# Substitutions in a nanobody against a KaiB family protein

The target was a circadian clock KaiB family protein from Alphaproteobacteria: MDLVETPSSGAVLRLRLYVARSTPNSVRAEHNLSLILDGLDLGTTPPELEIIDVFSQPRRAITDGIIVTPTLICQAADKRLFLMGDLTDHAQVRRVLMDLMTA

The starting nanobody, numbered sequentially along its chain, was: QVQLQESGGGLVQAGGSLRLTCALSERSFSILAMGWFRQPPGKEREFVASLEVSDGETHYTDSVKGRFTISRDNAENTLYLQMNSLKTEDTAVYYCAAILSLRGYPGVGQLYWGQGTQVTVSS

Predicted starting complex, target first:
């Protein structure tokens, strides 16, 4: 299968939320992310979302350079941004996601 | 541009000590979190230690607890790893990593890696 490097005008937003089991900050981050995404319109392509427990999948956390939890990695095309903490500031997170998709 | 530069590695006898330093090339960035990782010969990279700047919370992998201490110099934007009671199992390339704040977006960061410094512990 050939790897095709074609930029897409509708680049897929990939979100990976790294959590530590059911710690309070992790639970809040999952809840806040759900609310953030419900209020967000990124065009026609829904984001790819994964929630990853660092204790269940430690190699993924190391590969992605997770230093603290919870951490949300937001990726579109060649850009990767890290938002640490429980994502309480919904407006900030939405602005980041919108800027990532338009830049 | 922004670069992380490790120093302080080298050859040391088991039981000895080394202090690794990770310097940020630019001082205008806010550090949100920083950490040390290592890659032993023939193995995958593994987590060693981390420090979250907002609350000073540190975390260590079990095999280094009590022997390694992560710290930073707030004034110099420099990260340290003090490694005491070194064992041959600690032999690895050590990488520092940091999440640096984006300009204009407090609390939003990007991940940067250093180039690595070799630590070799001989018996």
């Amino acid at each position: 299968m050939d790897l095709v490097e074609t930029p897409s005008s509708g680049a897929v937003l990939r979100l990976r939320l790294y959590v530590a089991r059911s710690t309070p900050n992790s639970v809040r981050a999952e809840h806040n992310l759900s609310l953030i995404l419900d209020g967000l319109d990124l065009g026609t392509t829904p984001p790819e979302l994964e929630i990853i427990d660092v204790f269940s999948q430690p190699r993924r956390a190391i590969t992605d350079g997770i230093i603290v939890t919870p951490t949300l990695i937001c990726q579109a095309a060649d850009k990767r941004l890290f938002l640490m903490g429980d994502l309480t500031d919904h407006a900030q997170v939405r602005r980041v996601l919108m800027d990532l998709m338009t830049a | 541009q922004v670069q992380l530069q490790e120093s302080g590695g080298g050859l040391v006898q088991a039981g000895g000590s080394l202090r690794l330093t990770c310097a940020l090339s630019e001082r205008s960035f806010s550090i949100l979190a920083m950490g040390w990782f290592r890659q032993p010969p023939g193995k995958e990279r593994e987590f060693v230690a981390s420090l979250e700047v907002s609350d000073g919370e540190t975390h260590y992998t079990d095999s280094v607890k009590g022997r390694f201490t992560i710290s930073r110099d707030n004034a110099e934007n420099t990260l340290y790893l003090q490694m005491n009671s070194l064992k041959t199992e600690d032999t690895a390339v050590y990488y520092c990593a940091a999440i640096l704040s984006l300009r204009g977006y407090p609390g939003v960061g990007q991940l940067y890696w250093g180039q690595g410094t070799q630590v070799t512990v001989s018996s």

All structures and all changes in binding described here came from computation, not from experiment.

1. L32Y, in CDR1, scored far below the starting design, our first reference. The leucine had rested against the target's M84, and with tyrosine the complex could not be placed reliably. The larger, more rigid ring may not have fitted beside that methionine.

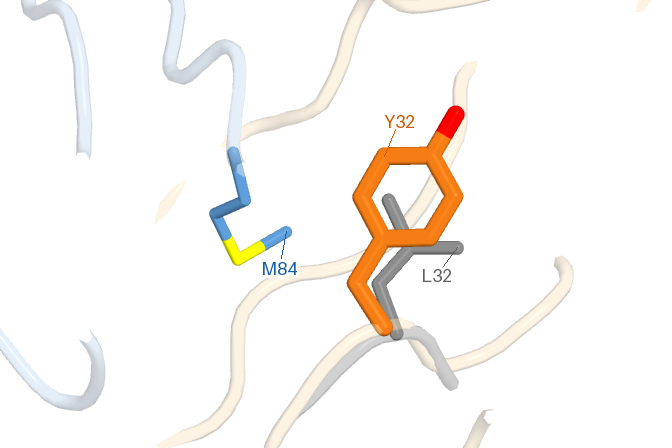
L32Y near target M84, overlaid on the earlier pose, with the old side chain gray, the new one orange and the target blue. Dashes in these pictures mark polar contacts in a single prediction; the text follows the consensus of the predictions, so the two can differ.

2. With L111P, in CDR3, computed binding went down. The leucine had touched both G65 and F82 of the target, whereas proline kept only F82. The binder's E44 and E52 also lost their packing against target R59 and V68, despite small gains elsewhere. Proline probably reached too little of this surface, and may have constrained the backbone.

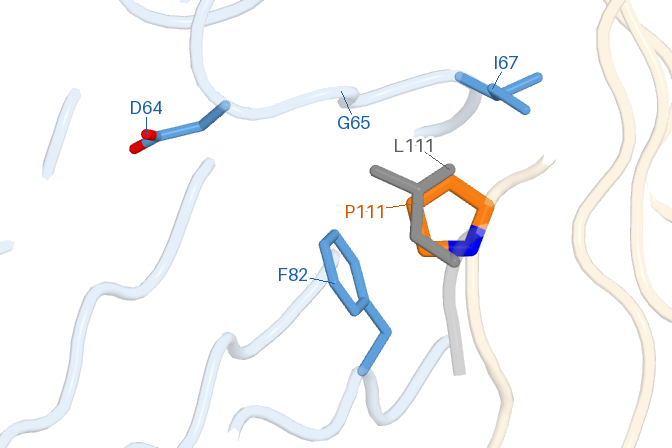
L111P with target D64, G65, I67 and F82.

3. G107N, also in CDR3, improved the modelled interface and became the reference. Glycine had only grazed the target's strand at F82, L83 and M84. Asparagine made a backbone-to-backbone hydrogen bond with M84, adding to the one between binder G109 and target F82, although binder P106 lost its bond to target Q92. Since the new bond used the main chain, asparagine may have helped by steadying a loop shape suited to strand pairing.

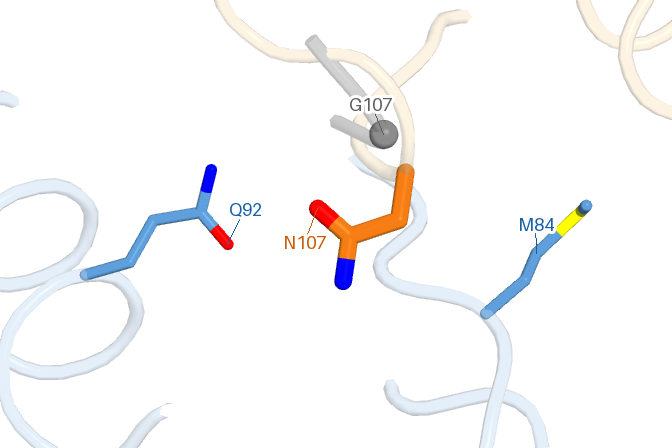
G107N with target M84 and Q92.

4. A98M+N107Y+G109M made the modelled interface deteriorate sharply. In CDR3, A98 had just brushed target I67, while N107 and G109 had supplied the backbone bonds to M84 and F82. No dependable pose remained. Three larger side chains could have crowded the strand pairing, but their effects could not be separated.

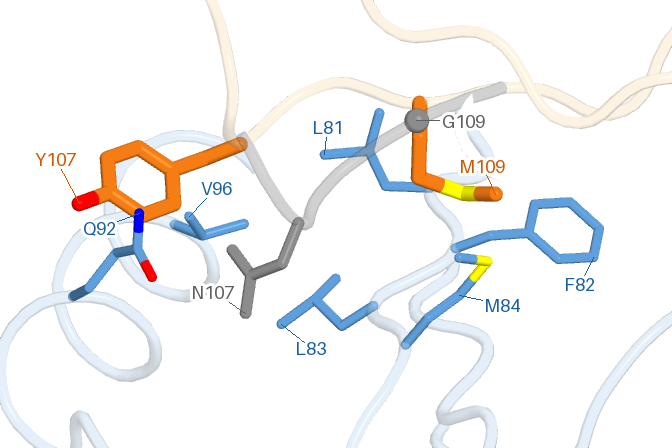
N107Y+G109M overlaid on the earlier pose, with target L81 to M84, Q92 and V96.

5. E52M, in CDR2, left computed binding essentially unchanged. Methionine lay against target V68 as glutamate had, while binder A33 lost its contacts with target I67 and M84. The negative charge seemed dispensable, and we kept the reference.

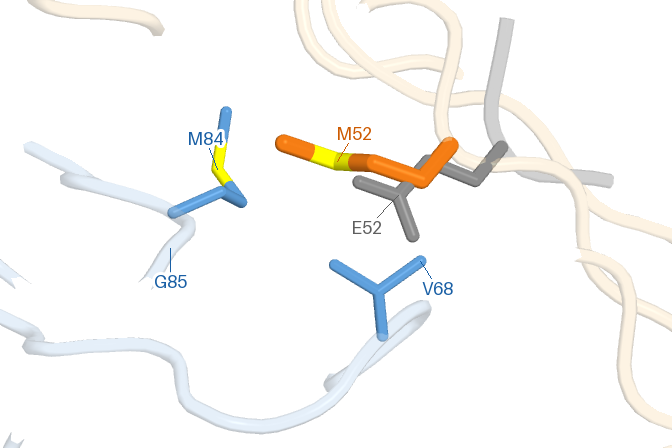
E52M with target V68, M84 and G85.

6. E52T scored about level with the reference and was not retained. The shorter threonine hardly reached target V68, suggesting that this contact contributed little.

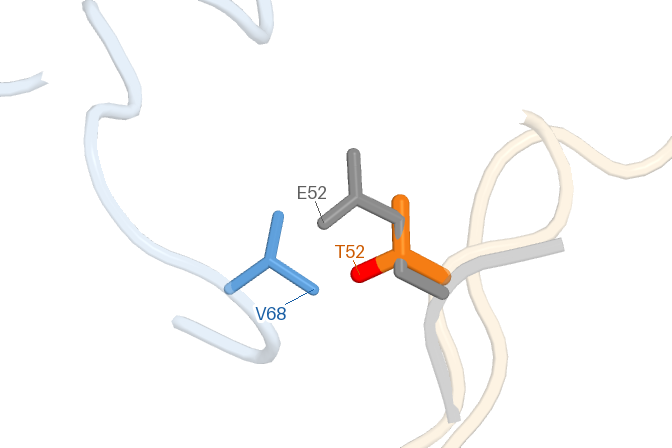
E52T with target V68.

7. For M34L+A97R+L111D, computed binding went down steeply. In CDR1, position 34 lost its faint contact with target I67. In CDR3, R97 hydrogen-bonded to the backbone of target D64 but sat near the like charge of R80, while D111 formed a salt bridge with R80, kept F82 and lost G65. The pose shifted, and binder F37 left target I67. The new polar bonds apparently did not repay the disturbance of a hydrophobic patch, though no single substitution could be blamed.

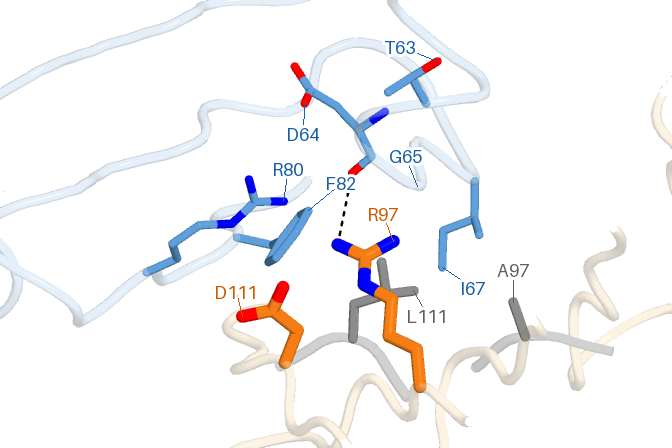
A97R+L111D with target T63, D64, G65, I67, R80 and F82.

8. G109E scored below the reference. Glycine had paired with the backbone of target F82, but the glutamate variant adopted a different pose, with E109 hydrogen-bonding to target N25 and T69. The original site may have had no room for a side chain here, and the new bonds belonged to a less favored arrangement.

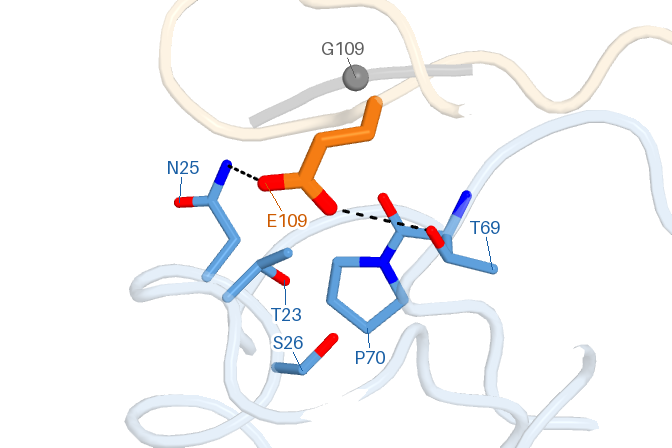
G109E, with the old binder superposed on the variant's pose, and target T23, N25, S26, T69 and P70.

9. The modelled interface deteriorated badly with S50I+A98I+Y105R. In CDR2, S50 had packed against target I67 and hydrogen-bonded to its backbone, with binder A98 close by. In CDR3, Y105 had lain on V96 of a target helix and bonded to D99. The variant had no reliable pose, so we could not tell which change mattered.

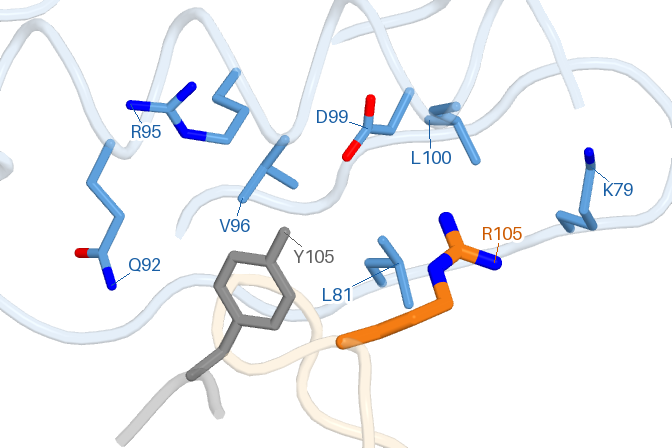
Y105R overlaid on the earlier pose, with target K79, L81, Q92, R95, V96, D99 and L100.

10. E52D+I99V+L111W scored far below the reference. I99, in CDR3, had bridged target I67, F82 and M84, with L111 covering G65 and F82, and the variant could not be positioned with confidence. Given the tolerance already seen at position 52, the shorter valine and the bulky tryptophan were the likelier causes.

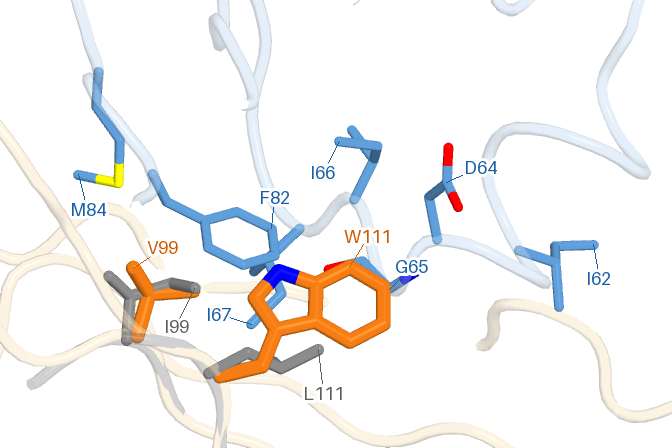
I99V+L111W overlaid on the earlier pose, with target I62, D64 to I67, F82 and M84.

11. With S50I alone, computed binding fell a long way. Isoleucine lacks the hydroxyl that had bonded to the backbone of target I67, and it needs more room. Either could explain why no credible pose emerged. This substitution would have been enough to account for step 9, though its partners there were not thereby cleared.

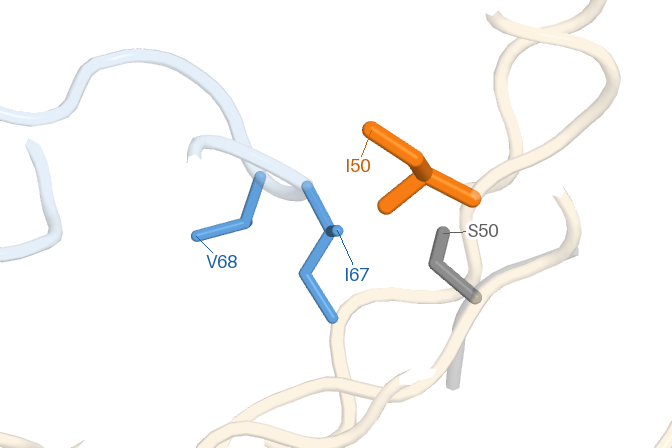
S50I with target I67 and V68.

12. A33G, in CDR1, caused a large deterioration of the modelled interface. The alanine's methyl group had nestled among target I67, V68 and M84, and without it the pose became uncertain. Glycine presumably left a hydrophobic gap, loosened the loop, or both.

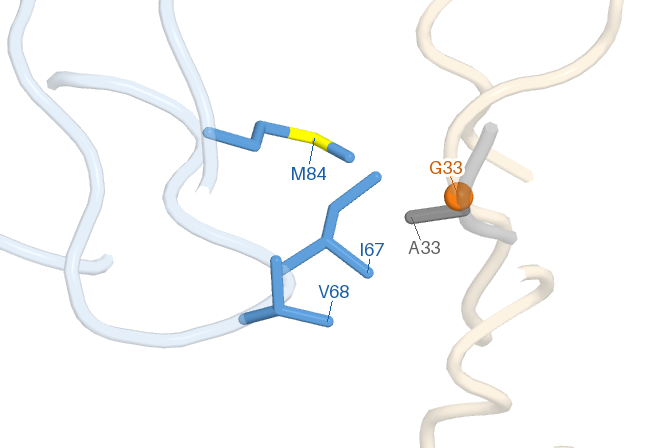
A33G overlaid on the earlier pose, with target I67, V68 and M84.

13. F29V+S101A+Q110Y scored above the reference and replaced it. Positions 29, in CDR1, and 101, in CDR3, had no lasting target contact before or after. Q110 had packed against target L81, and tyrosine extended this to R80, while binder L102 lost its packing on L81. An aromatic ring can lie well along an arginine side chain, but the two other substitutions might equally have helped by shaping the loops.

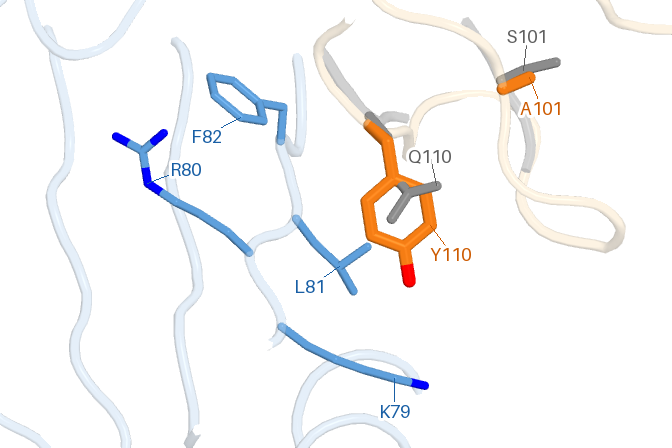
S101A+Q110Y with target K79, R80, L81 and F82.

14. Computed binding went far down with E52D+Y105N+G109I. Y105 had spanned target Q92 and V96 and bonded to D99, which the small asparagine would struggle to reproduce. Isoleucine added a branched side chain where G109 had paired with target F82, and aspartate shortened the residue beside target V68. With no trustworthy pose, the loss could not be apportioned.

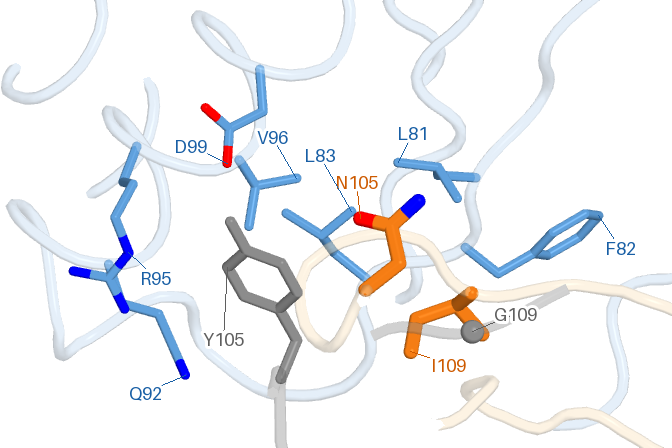
Y105N+G109I overlaid on the earlier pose, with target L81, F82, L83, Q92, R95, V96 and D99.

15. E52A made no appreciable difference to the modelled interface, and the reference stood. Alanine scarcely touched target V68. Together with methionine and threonine, it suggested that neither charge nor length mattered much here.

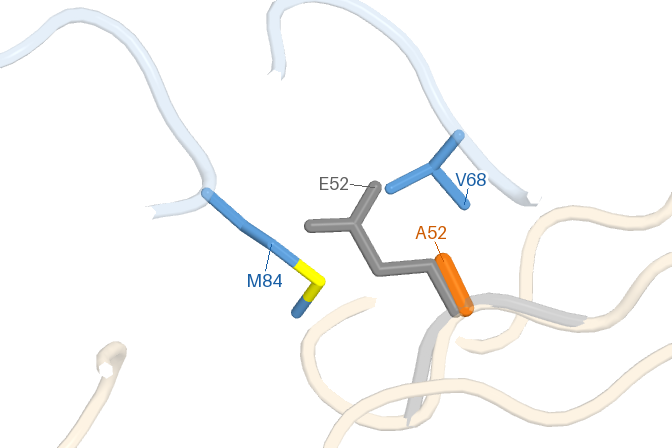
E52A with target V68 and M84.

16. With P106K, in CDR3, computed binding went up, and the variant became the reference. Proline had been only marginally in contact with target Q92, whereas lysine's backbone hydrogen-bonded to it, restoring the kind of link lost in step 3. Binder Y105 also gained packing on target R95, and N107 on M84. Lysine made no salt bridge, so releasing the proline's constraint on the loop was a likelier explanation than charge.

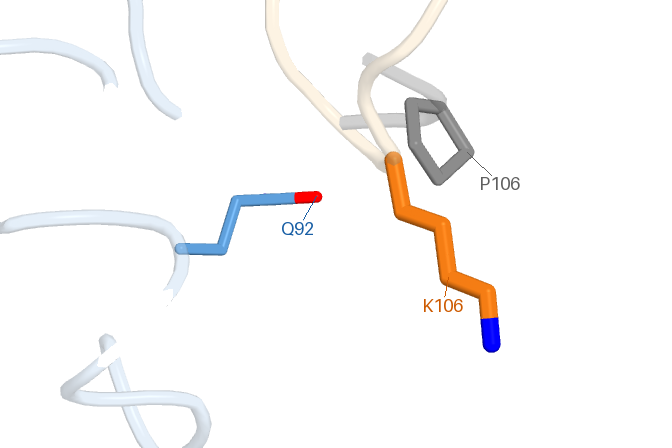
P106K with target Q92.

17. I99L+L102F+G109E scored well below the reference, by a large margin. The binder took a different pose: position 99 exchanged target I67, F82 and M84 for A20, position 102 lost its slight contact with L81, and E109 bonded to N25 and T69. The resemblance to step 8 suggested that G109E drove the move, leaving the other two substitutions hard to judge.

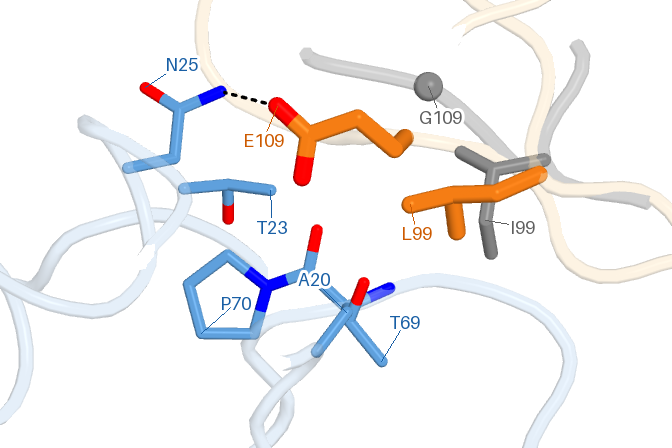
I99L+G109E, with the old binder superposed on the variant's pose, and target A20, T23, N25, T69 and P70.

18. L111Y made the modelled interface deteriorate severely. Tyrosine kept target G65 and F82 and even reached I67, but the binder's framework residue F37 lost its own contact with I67. The ring may have intruded on packing that was already snug. With both proline and tyrosine faring worse, leucine seemed to have the appropriate size and shape.

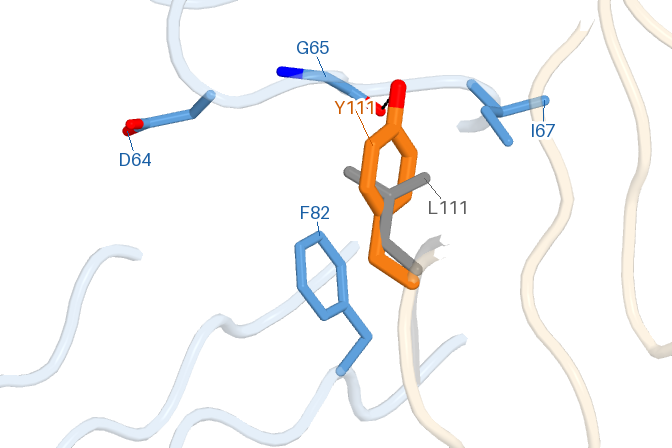
L111Y with target D64, G65, I67 and F82.

19. Y110M scored about the same as the reference and was not adopted. Methionine only skimmed target R80, L81 and F82, while binder L102 regained its packing on L81, perhaps in compensation. The ring was therefore not essential, another reason not to credit step 13 to tyrosine alone.

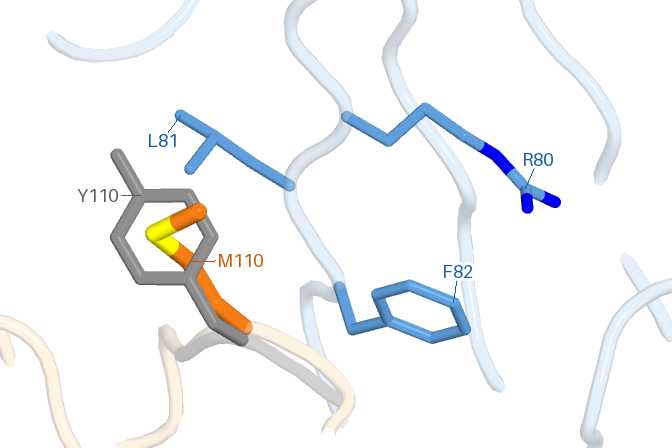
Y110M with target R80, L81 and F82.

The best design was the reference from step 16, carrying F29V+S101A+P106K+G107N+Q110Y. It scored far above the starting nanobody, and its interface was predicted with confidence: QVQLQESGGGLVQAGGSLRLTCALSERSVSILAMGWFRQPPGKEREFVASLEVSDGETHYTDSVKGRFTISRDNAENTLYLQMNSLKTEDTAVYYCAAILALRGYKNVGYLYWGQGTQVTVSS

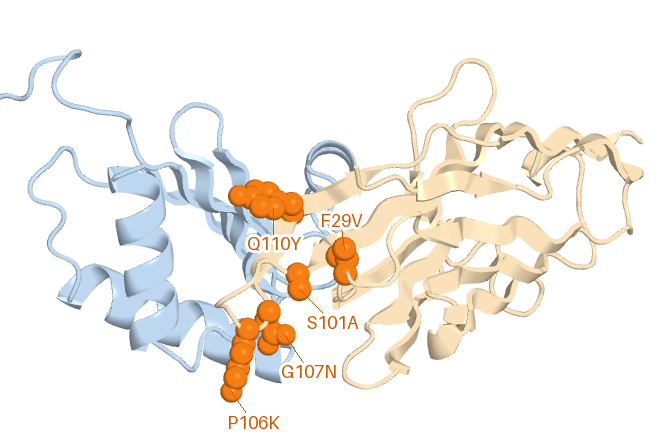
The whole final complex, with the target pale blue, the binder pale orange and the side chains that differ from the start as orange spheres.

So what did this target want from a binder? The predictions favored close, carefully sized packing on its hydrophobic patch of I67, V68, F82 and M84. The binder supplied this through L32, the small A33, F37, I99 and L111, with the hydroxyl of S50 bonding to the backbone of target I67.

They also favored a CDR3 paired with the target's strand, with glycine at 109 against F82 and asparagine at 107 against M84. Lysine was preferred to proline at 106, beside target Q92. Binder Y105 offered a ring to target R95 and V96 and a hydroxyl to D99, though it was never changed alone. The framework contacts of E44, R45 and W113 with target R59, I62 and G65 went untested. Position 52 accepted varied side chains, and 110 took tyrosine or methionine.

The predictions argued against tyrosine at 32 or 111, proline at 111, isoleucine at 50, glycine at 33 and glutamate at 109. Added contacts were no advantage in these models when they came at the expense of the central packing or the strand pairing.